Researcher: How does a binder cover exposed hydrophobic side chains while accommodating the charged ones beside them? That is the problem on the strands and loop of this site, in an S1 motif domain-containing protein from Actinomycetes.

The target sequence is: MSRPEHSSHESNGAGWAEFVARHGVGDVVDGQVVSIVPFGAFVRIGDGVDGLAPKSHWQALPDLGSRIRVRIEAIDADNQRVALHPA

The starting design, an 85-residue minibinder, is: SYSIRELSIMVTIALAVVERLLKNHPNVRRKEWYEEWVKETKGLHKRVVNGEEGESEKESQEELQEIYSELLHVEALIVEDILNQ

Co-folded model of the target and the binder:
Amino acid sequence: MSRPEHSSHESNGAGWAEFVARHGVGDVVDGQVVSIVPFGAFVRIGDGVDGLAPKSHWQALPDLGSRIRVRIEAIDADNQRVALHPA
Amino acid sequence: SYSIRELSIMVTIALAVVERLLKNHPNVRRKEWYEEWVKETKGLHKRVVNGEEGESEKESQEELQEIYSELLHVEALIVEDILNQ
């Protein structure tokens, strides 16, 4: 007897709770650039947790897929958003 | 090339498209980030059109062209996300 695969909902919820339990403002973490948008780079810093490093913090945006070190500048728990600064 | 008035209309339409996509697809990833950026971009659009940024006419045209290009890029990202749901 097997259960069907869990959806992305499980990953998102569990990852956020674990992230906020382990991390706070000021922490430096490793992350992977998962998306480039006009206003910056989204960086995966936890399972199901992406933060934004704004374009204004860069002379040149990082390459998609690269691993970079980032500092947690703010955590918005109400909207599950994390603001990042390159470290 | 487009005048400031023409670019302002293009930006207005592009903003409306992005806003409608976000409203009609509440499960778009990063919706709150897009919404905050849209709010900031609407403010910038108004300031550029009103000459409040201290720019020459040419600089204002270039900024409106950039805003328009960014809105098209964001629209494409949102559409891609919708299509992958």
């Amino acid at each position: 007897m097997s259960r069907p695969e869990h959806s992305s909902h499980e990953s998102n919820g569990a990852g956020w709770a674990e992230f906020v339990a382990r991390h706070g403002v000021g922490d430096v973490v490793d992350g992977q650039v998962v998306s480039i948008v006009p206003f910056g780079a989204f960086v995966r810093i936890g399972d199901g947790v992406d933060g934004l490093a704004p374009k204004s913090h860069w002379q040149a945006l990082p390459d998609l897929g690269s691993r970079i070190r980032v500092r947690i500048e703010a955590i918005d728990a109400d909207n599950q958003r994390v603001a990042l600064h390159p470290a | 090339s487009y005048s400031i008035r023409e670019l302002s209309i293009m930006v207005t339409i592009a903003l409306a498209v992005v806003e409608r996509l976000l409203k009609n697809h509440p499960n778009v990833r990063r919706k709150e980030w897009y919404e905050e950026w849209v709010k900031e971009t609407k403010g910038l659009h108004k300031r550029v059109v009103n000459g409040e940024e201290g720019e020459s006419e040419k600089e204002s045209q270039e900024e409106l062209q950039e805003i328009y290009s960014e809105l098209l890029h964001v629209e494409a990202l949102i559409v891609e996300d919708i299509l992958n749901q």

Modeller: All the structures and binding effects we discuss are computed predictions, and none is measured.

Researcher: In which direction does His73Val, in the binder's third helix, push predicted binding?

Modeller: Nowhere much, so the starting design remains the incumbent. Histidine touches the target's Val37 and Pro38. Valine keeps only Pro38, apparently at little cost.

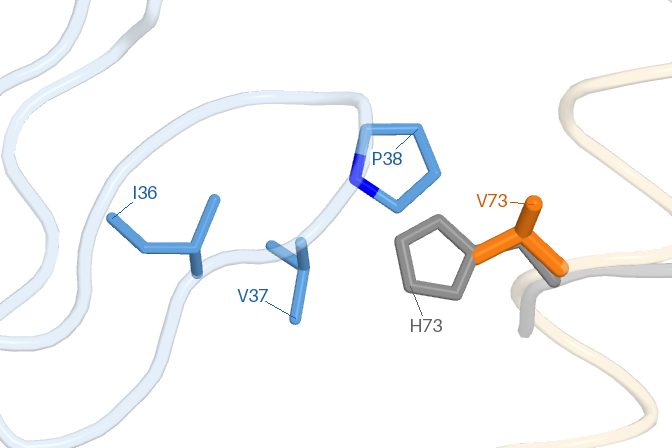
His73Val beside target Ile36, Val37 and Pro38, with the old side chain gray, the new one orange and target residues blue. These views use one predicted model apiece and draw its polar contacts as dashes; the description keeps to bonds found in a majority of the models.

Researcher: Will the target be bound less tightly after Trp37Leu, in the second helix?

Modeller: Yes, far less tightly, by prediction. Tryptophan rests against the target's Phe39, whereas the leucine variant cannot be placed reliably. A broad aromatic face probably helps seat the binder.

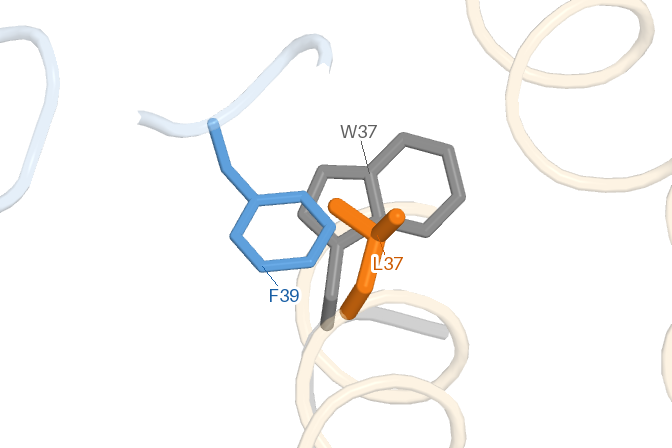
Trp37Leu, laid onto the incumbent's pose, beside target Phe39.

Researcher: Comment on whether Glu32Ser, also in the second helix, favours or disfavours binding.

Modeller: It favours predicted binding and enters the incumbent. Glutamate only grazes the target's Asn79 and Arg81, while the smaller serine allows a backbone hydrogen bond with that arginine, a likely source of the gain. Meanwhile, binder Arg30 comes near the similarly charged target Arg44.

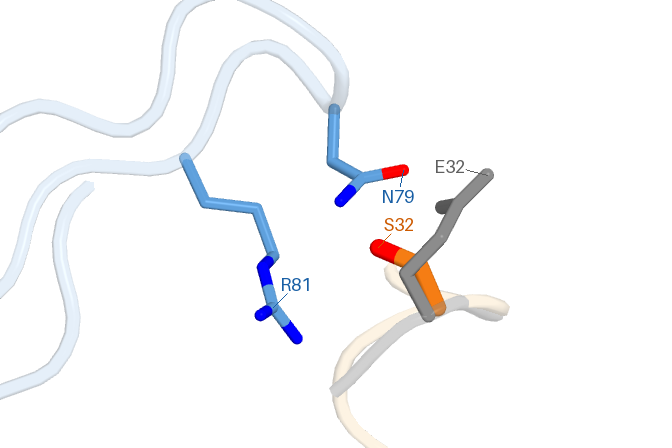
Glu32Ser beside target Asn79 and Arg81.

Researcher: Which way does Ser32Ala then push binding?

Modeller: Downward in the model, so serine stays. Alanine touches target Asn79 and Arg81 but loses the hydrogen bond. Binder Arg30 no longer crowds target Arg44, yet that does not compensate. Small size alone seems insufficient.

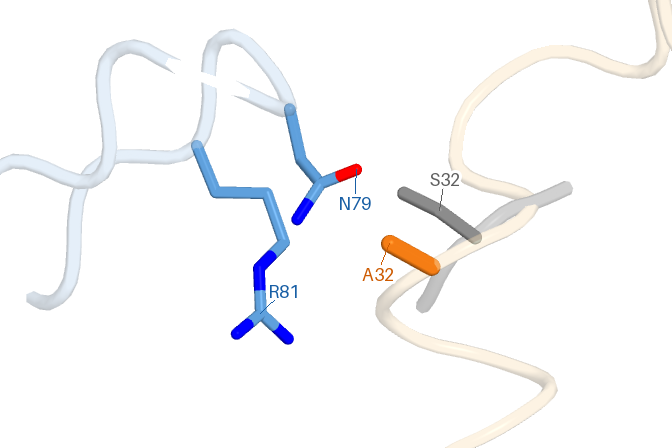
Ser32Ala beside target Asn79 and Arg81.

Researcher: Is the target held less tightly after Glu70Gln, in the third helix?

Modeller: Yes, predicted binding weakens. Both side chains lie against the target's Pro38, so the contacts leave this unexplained, though the negative charge may matter.

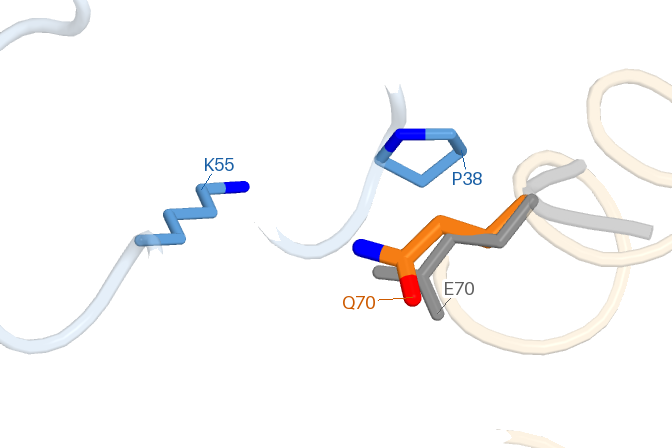
Glu70Gln beside target Pro38 and Lys55.

Researcher: Does His73Arg favour or disfavour binding?

Modeller: It disfavours modelled binding. Arginine keeps target Pro38 and loses Val37, while binder Glu70 gains a salt bridge to target Lys55. Valine loses the same contact harmlessly, so arginine's length or charge is the likelier problem.

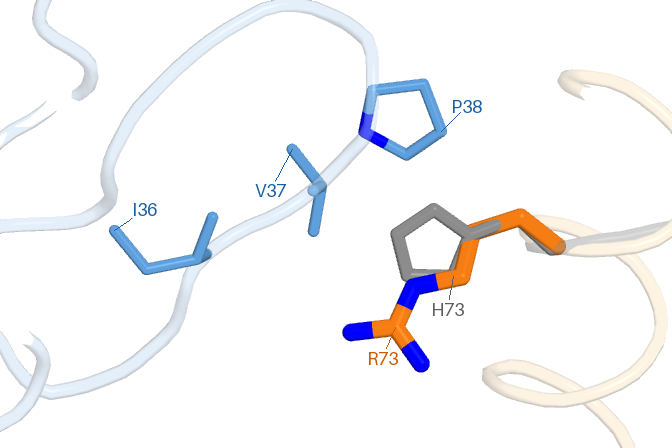
His73Arg beside target Ile36, Val37 and Pro38.

Researcher: In which direction does Arg30His, in the loop before the second helix, move binding?

Modeller: Sharply upward in the prediction, giving a new incumbent. Arginine touches target Phe42 and forms a salt bridge with Asp50, but sits near the target's positive Arg44. Histidine keeps Phe42, fits against Asp50 and hydrogen-bonds to it, while binder Tyr34 gains contact with target Val37. A compact, mostly neutral ring plausibly satisfies the aspartate without the repulsion.

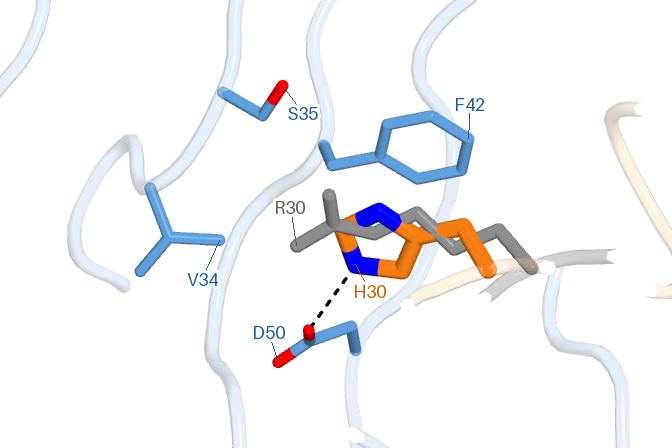
Arg30His beside target Val34, Ser35, Phe42 and Asp50.

Researcher: Will Trp33Ile, in the second helix, loosen the hold on the target?

Modeller: Yes, the predicted loss is large. Tryptophan spans the target's Phe42, Leu52, Arg81 and Val82. With isoleucine, no dependable arrangement emerges, presumably because a short, branched side chain cannot cover that patch.

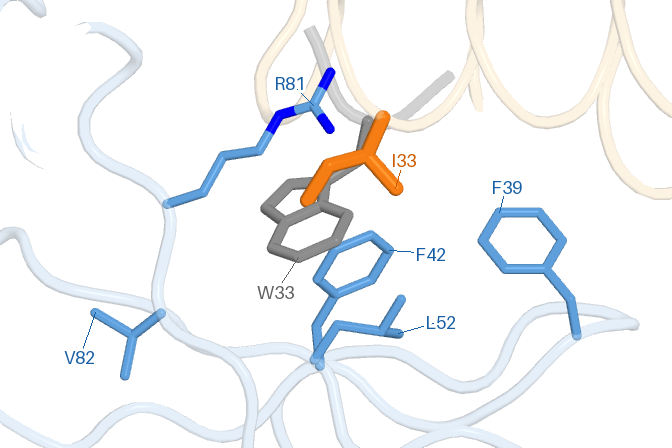
Trp33Ile among target Phe39, Phe42, Leu52, Arg81 and Val82.

Researcher: Comment on whether Glu70Tyr favours or disfavours binding.

Modeller: It strongly disfavours computed binding, although tyrosine retains the contact with target Pro38 and adds a hydrogen bond to target Lys55. Together with the glutamine trial, this suggests that the position prefers a negative charge. The ring's bulk may cost something further.

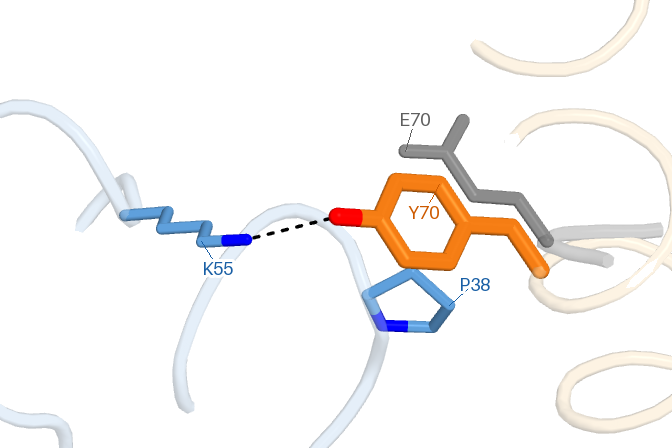
Glu70Tyr beside target Pro38 and Lys55.

Researcher: Where does Val28Asn, in the binder's loop, send binding?

Modeller: Downward, the model predicts. Neither residue touches the target consistently, and binder Arg29 actually gains a salt bridge to target Asp50. The contacts do not account for the decline.

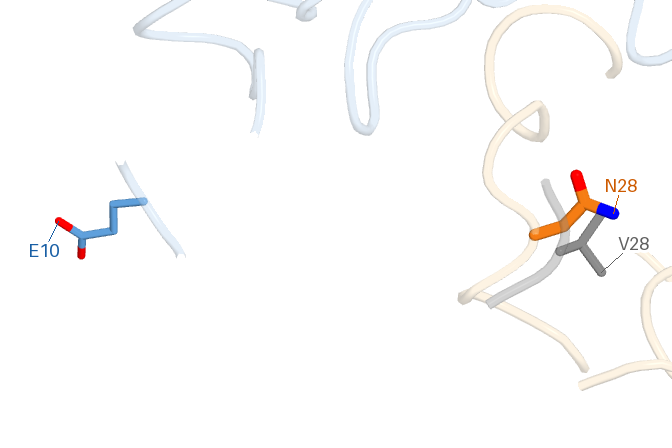
Val28Asn with target Glu10.

Researcher: Will the target be bound less tightly after Trp37Phe?

Modeller: Yes, weaker binding is expected. Phenylalanine still meets the target's Phe39, but its smaller ring probably covers less of it than tryptophan does.

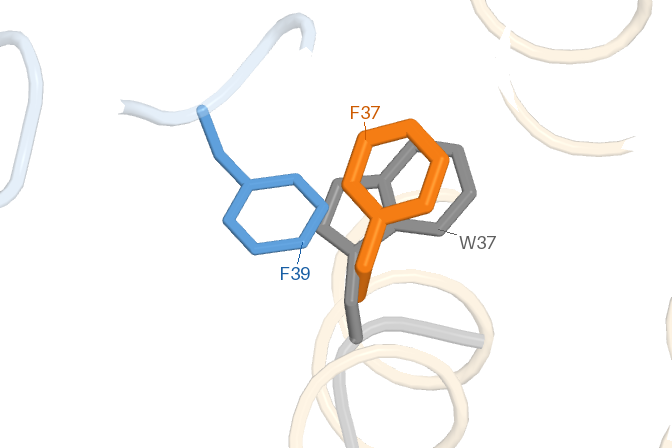
Trp37Phe beside target Phe39.

Researcher: Does Glu36Asp, in the second helix, work for or against binding?

Modeller: For it, by prediction, and the change joins the incumbent. Glutamate merely brushes the target's Arg81, whereas aspartate forms a salt bridge with it. The charge is unchanged, so the shorter side chain seems to position it better.

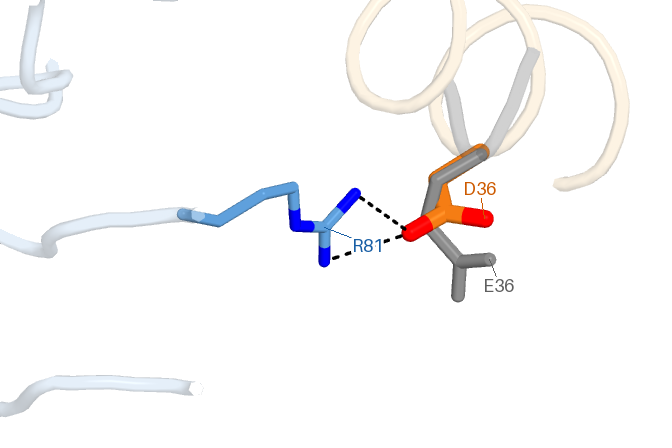
Glu36Asp beside target Arg81.

Researcher: In which direction does Leu77Phe, in the third helix, push binding?

Modeller: Steeply downward in the model. Leucine touches target Val37, and phenylalanine reaches the neighbouring Ile36 and Pro38 as well, but binder Ser32 loses a hydrogen bond to target Arg81. The extra bulk may disturb the fit across the interface.

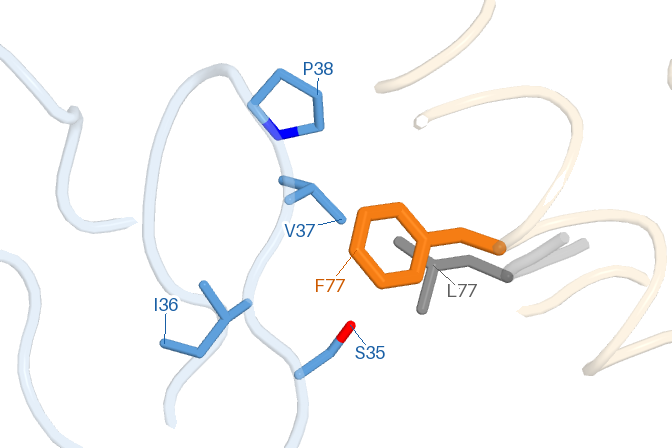
Leu77Phe beside target Ser35, Ile36, Val37 and Pro38.

Researcher: Does Trp37Met leave the target less tightly bound?

Modeller: Yes, computed binding falls. Methionine preserves contact with target Phe39, but a flexible chain seems a poor substitute for a wide, rigid ring system. That reading also fits the leucine and phenylalanine trials.

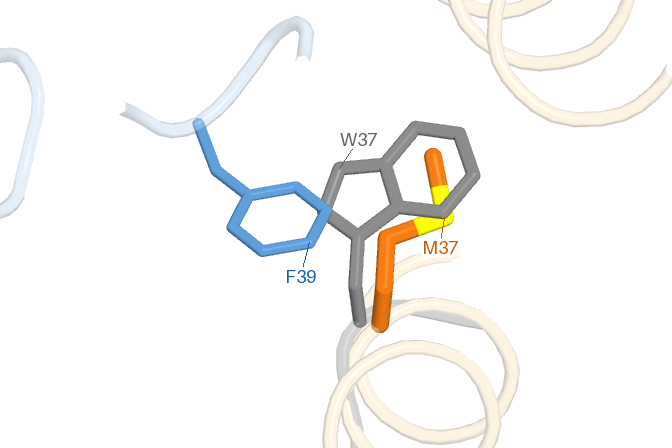
Trp37Met beside target Phe39.

Researcher: Say whether Leu7Ile, in the first helix, favours or disfavours binding.

Modeller: It does neither appreciably in the prediction, and the incumbent keeps leucine. The two side chains are similarly hydrophobic, and neither makes lasting contact with the target.

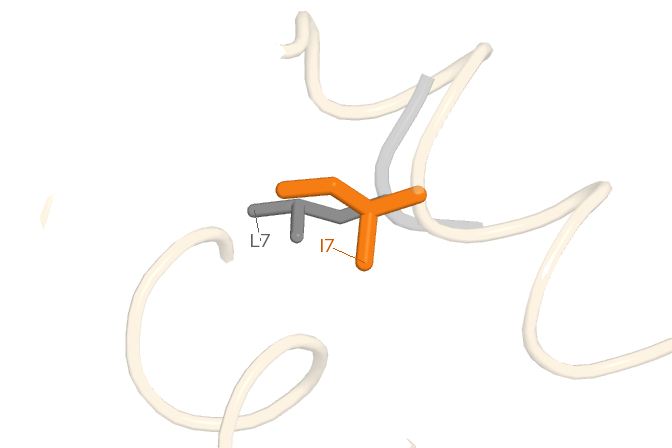
Leu7Ile, with no target residue near enough to draw.

Researcher: Which way does Asp36Asn move binding?

Modeller: Far downward, by prediction, so aspartate stays. The salt bridge to target Arg81 dwindles to a glancing contact, the binder shifts, and its Ser32 loses its hydrogen bonding to that arginine. Asparagine is nearly the same size as aspartate, which points to the lost charge.

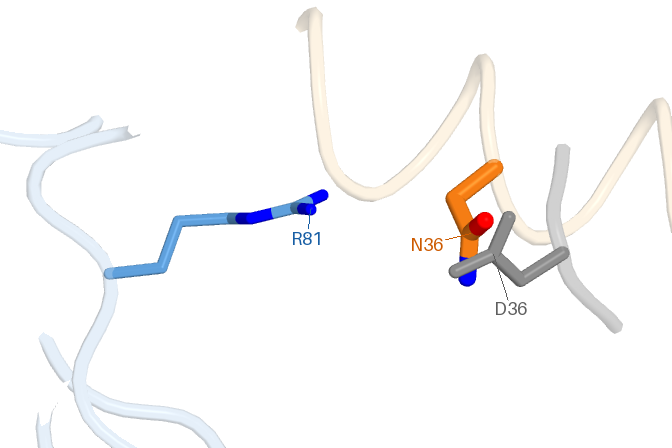
Asp36Asn beside target Arg81.

Researcher: Will the target be held less tightly after Pro26Ala, in the binder's loop?

Modeller: No, about equally tightly in the model, and the incumbent stands. Neither proline nor alanine engages the target steadily, and proline's rigidity appears dispensable here.

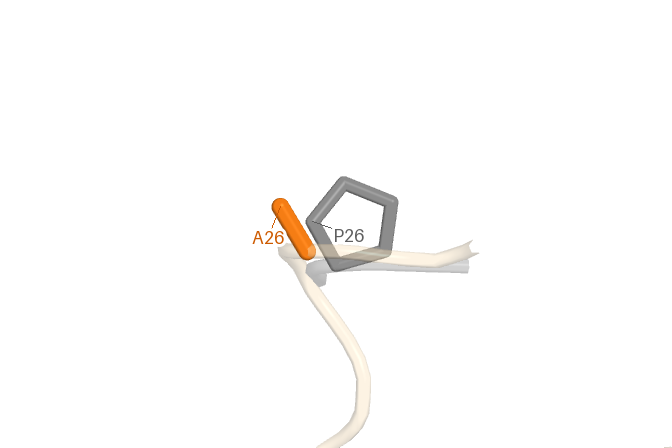
Pro26Ala, with no target residue near enough to draw.

Researcher: Which design ranks highest overall?

Modeller: The one carrying Arg30His/Glu32Ser/Glu36Asp. Its predicted binding is far better than the starting design's, and its interface is modelled with confidence, though binder Arg29 lies near the like charge of target Arg44.

Its sequence is: SYSIRELSIMVTIALAVVERLLKNHPNVRHKSWYEDWVKETKGLHKRVVNGEEGESEKESQEELQEIYSELLHVEALIVEDILNQ

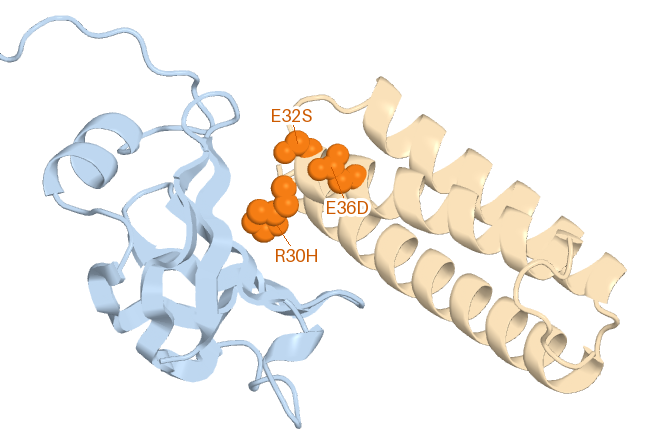
The whole final complex, with the target pale blue, the binder pale orange and side chains that differ from the start as orange spheres.

Researcher: What does this target want from a binder?

Modeller: The predictions favour broad hydrophobic cover bordered by compact polar groups. Binder Trp33 covers the target's Phe42, Leu52 and Arg81, and binder Trp37 meets target Phe39, with every smaller replacement tried faring worse. The binder's Tyr34 lies across target Val37 and Phe39, while its Glu70, His73, Val74 and Leu77 cover the target's Val37 and Pro38 between them.

Around that core, they favour histidine at binder position 30 to hydrogen-bond with target Asp50, and serine at 32 with aspartate at 36 to engage target Arg81. They argue against removing the binder's negative charges at 36 and 70, placing arginine at 30 or 73, or replacing its Val28 with asparagine. They also caution against adding bulk for the sake of contacts, since tyrosine at 70 and phenylalanine at 77 both make new ones and are predicted to bind far worse.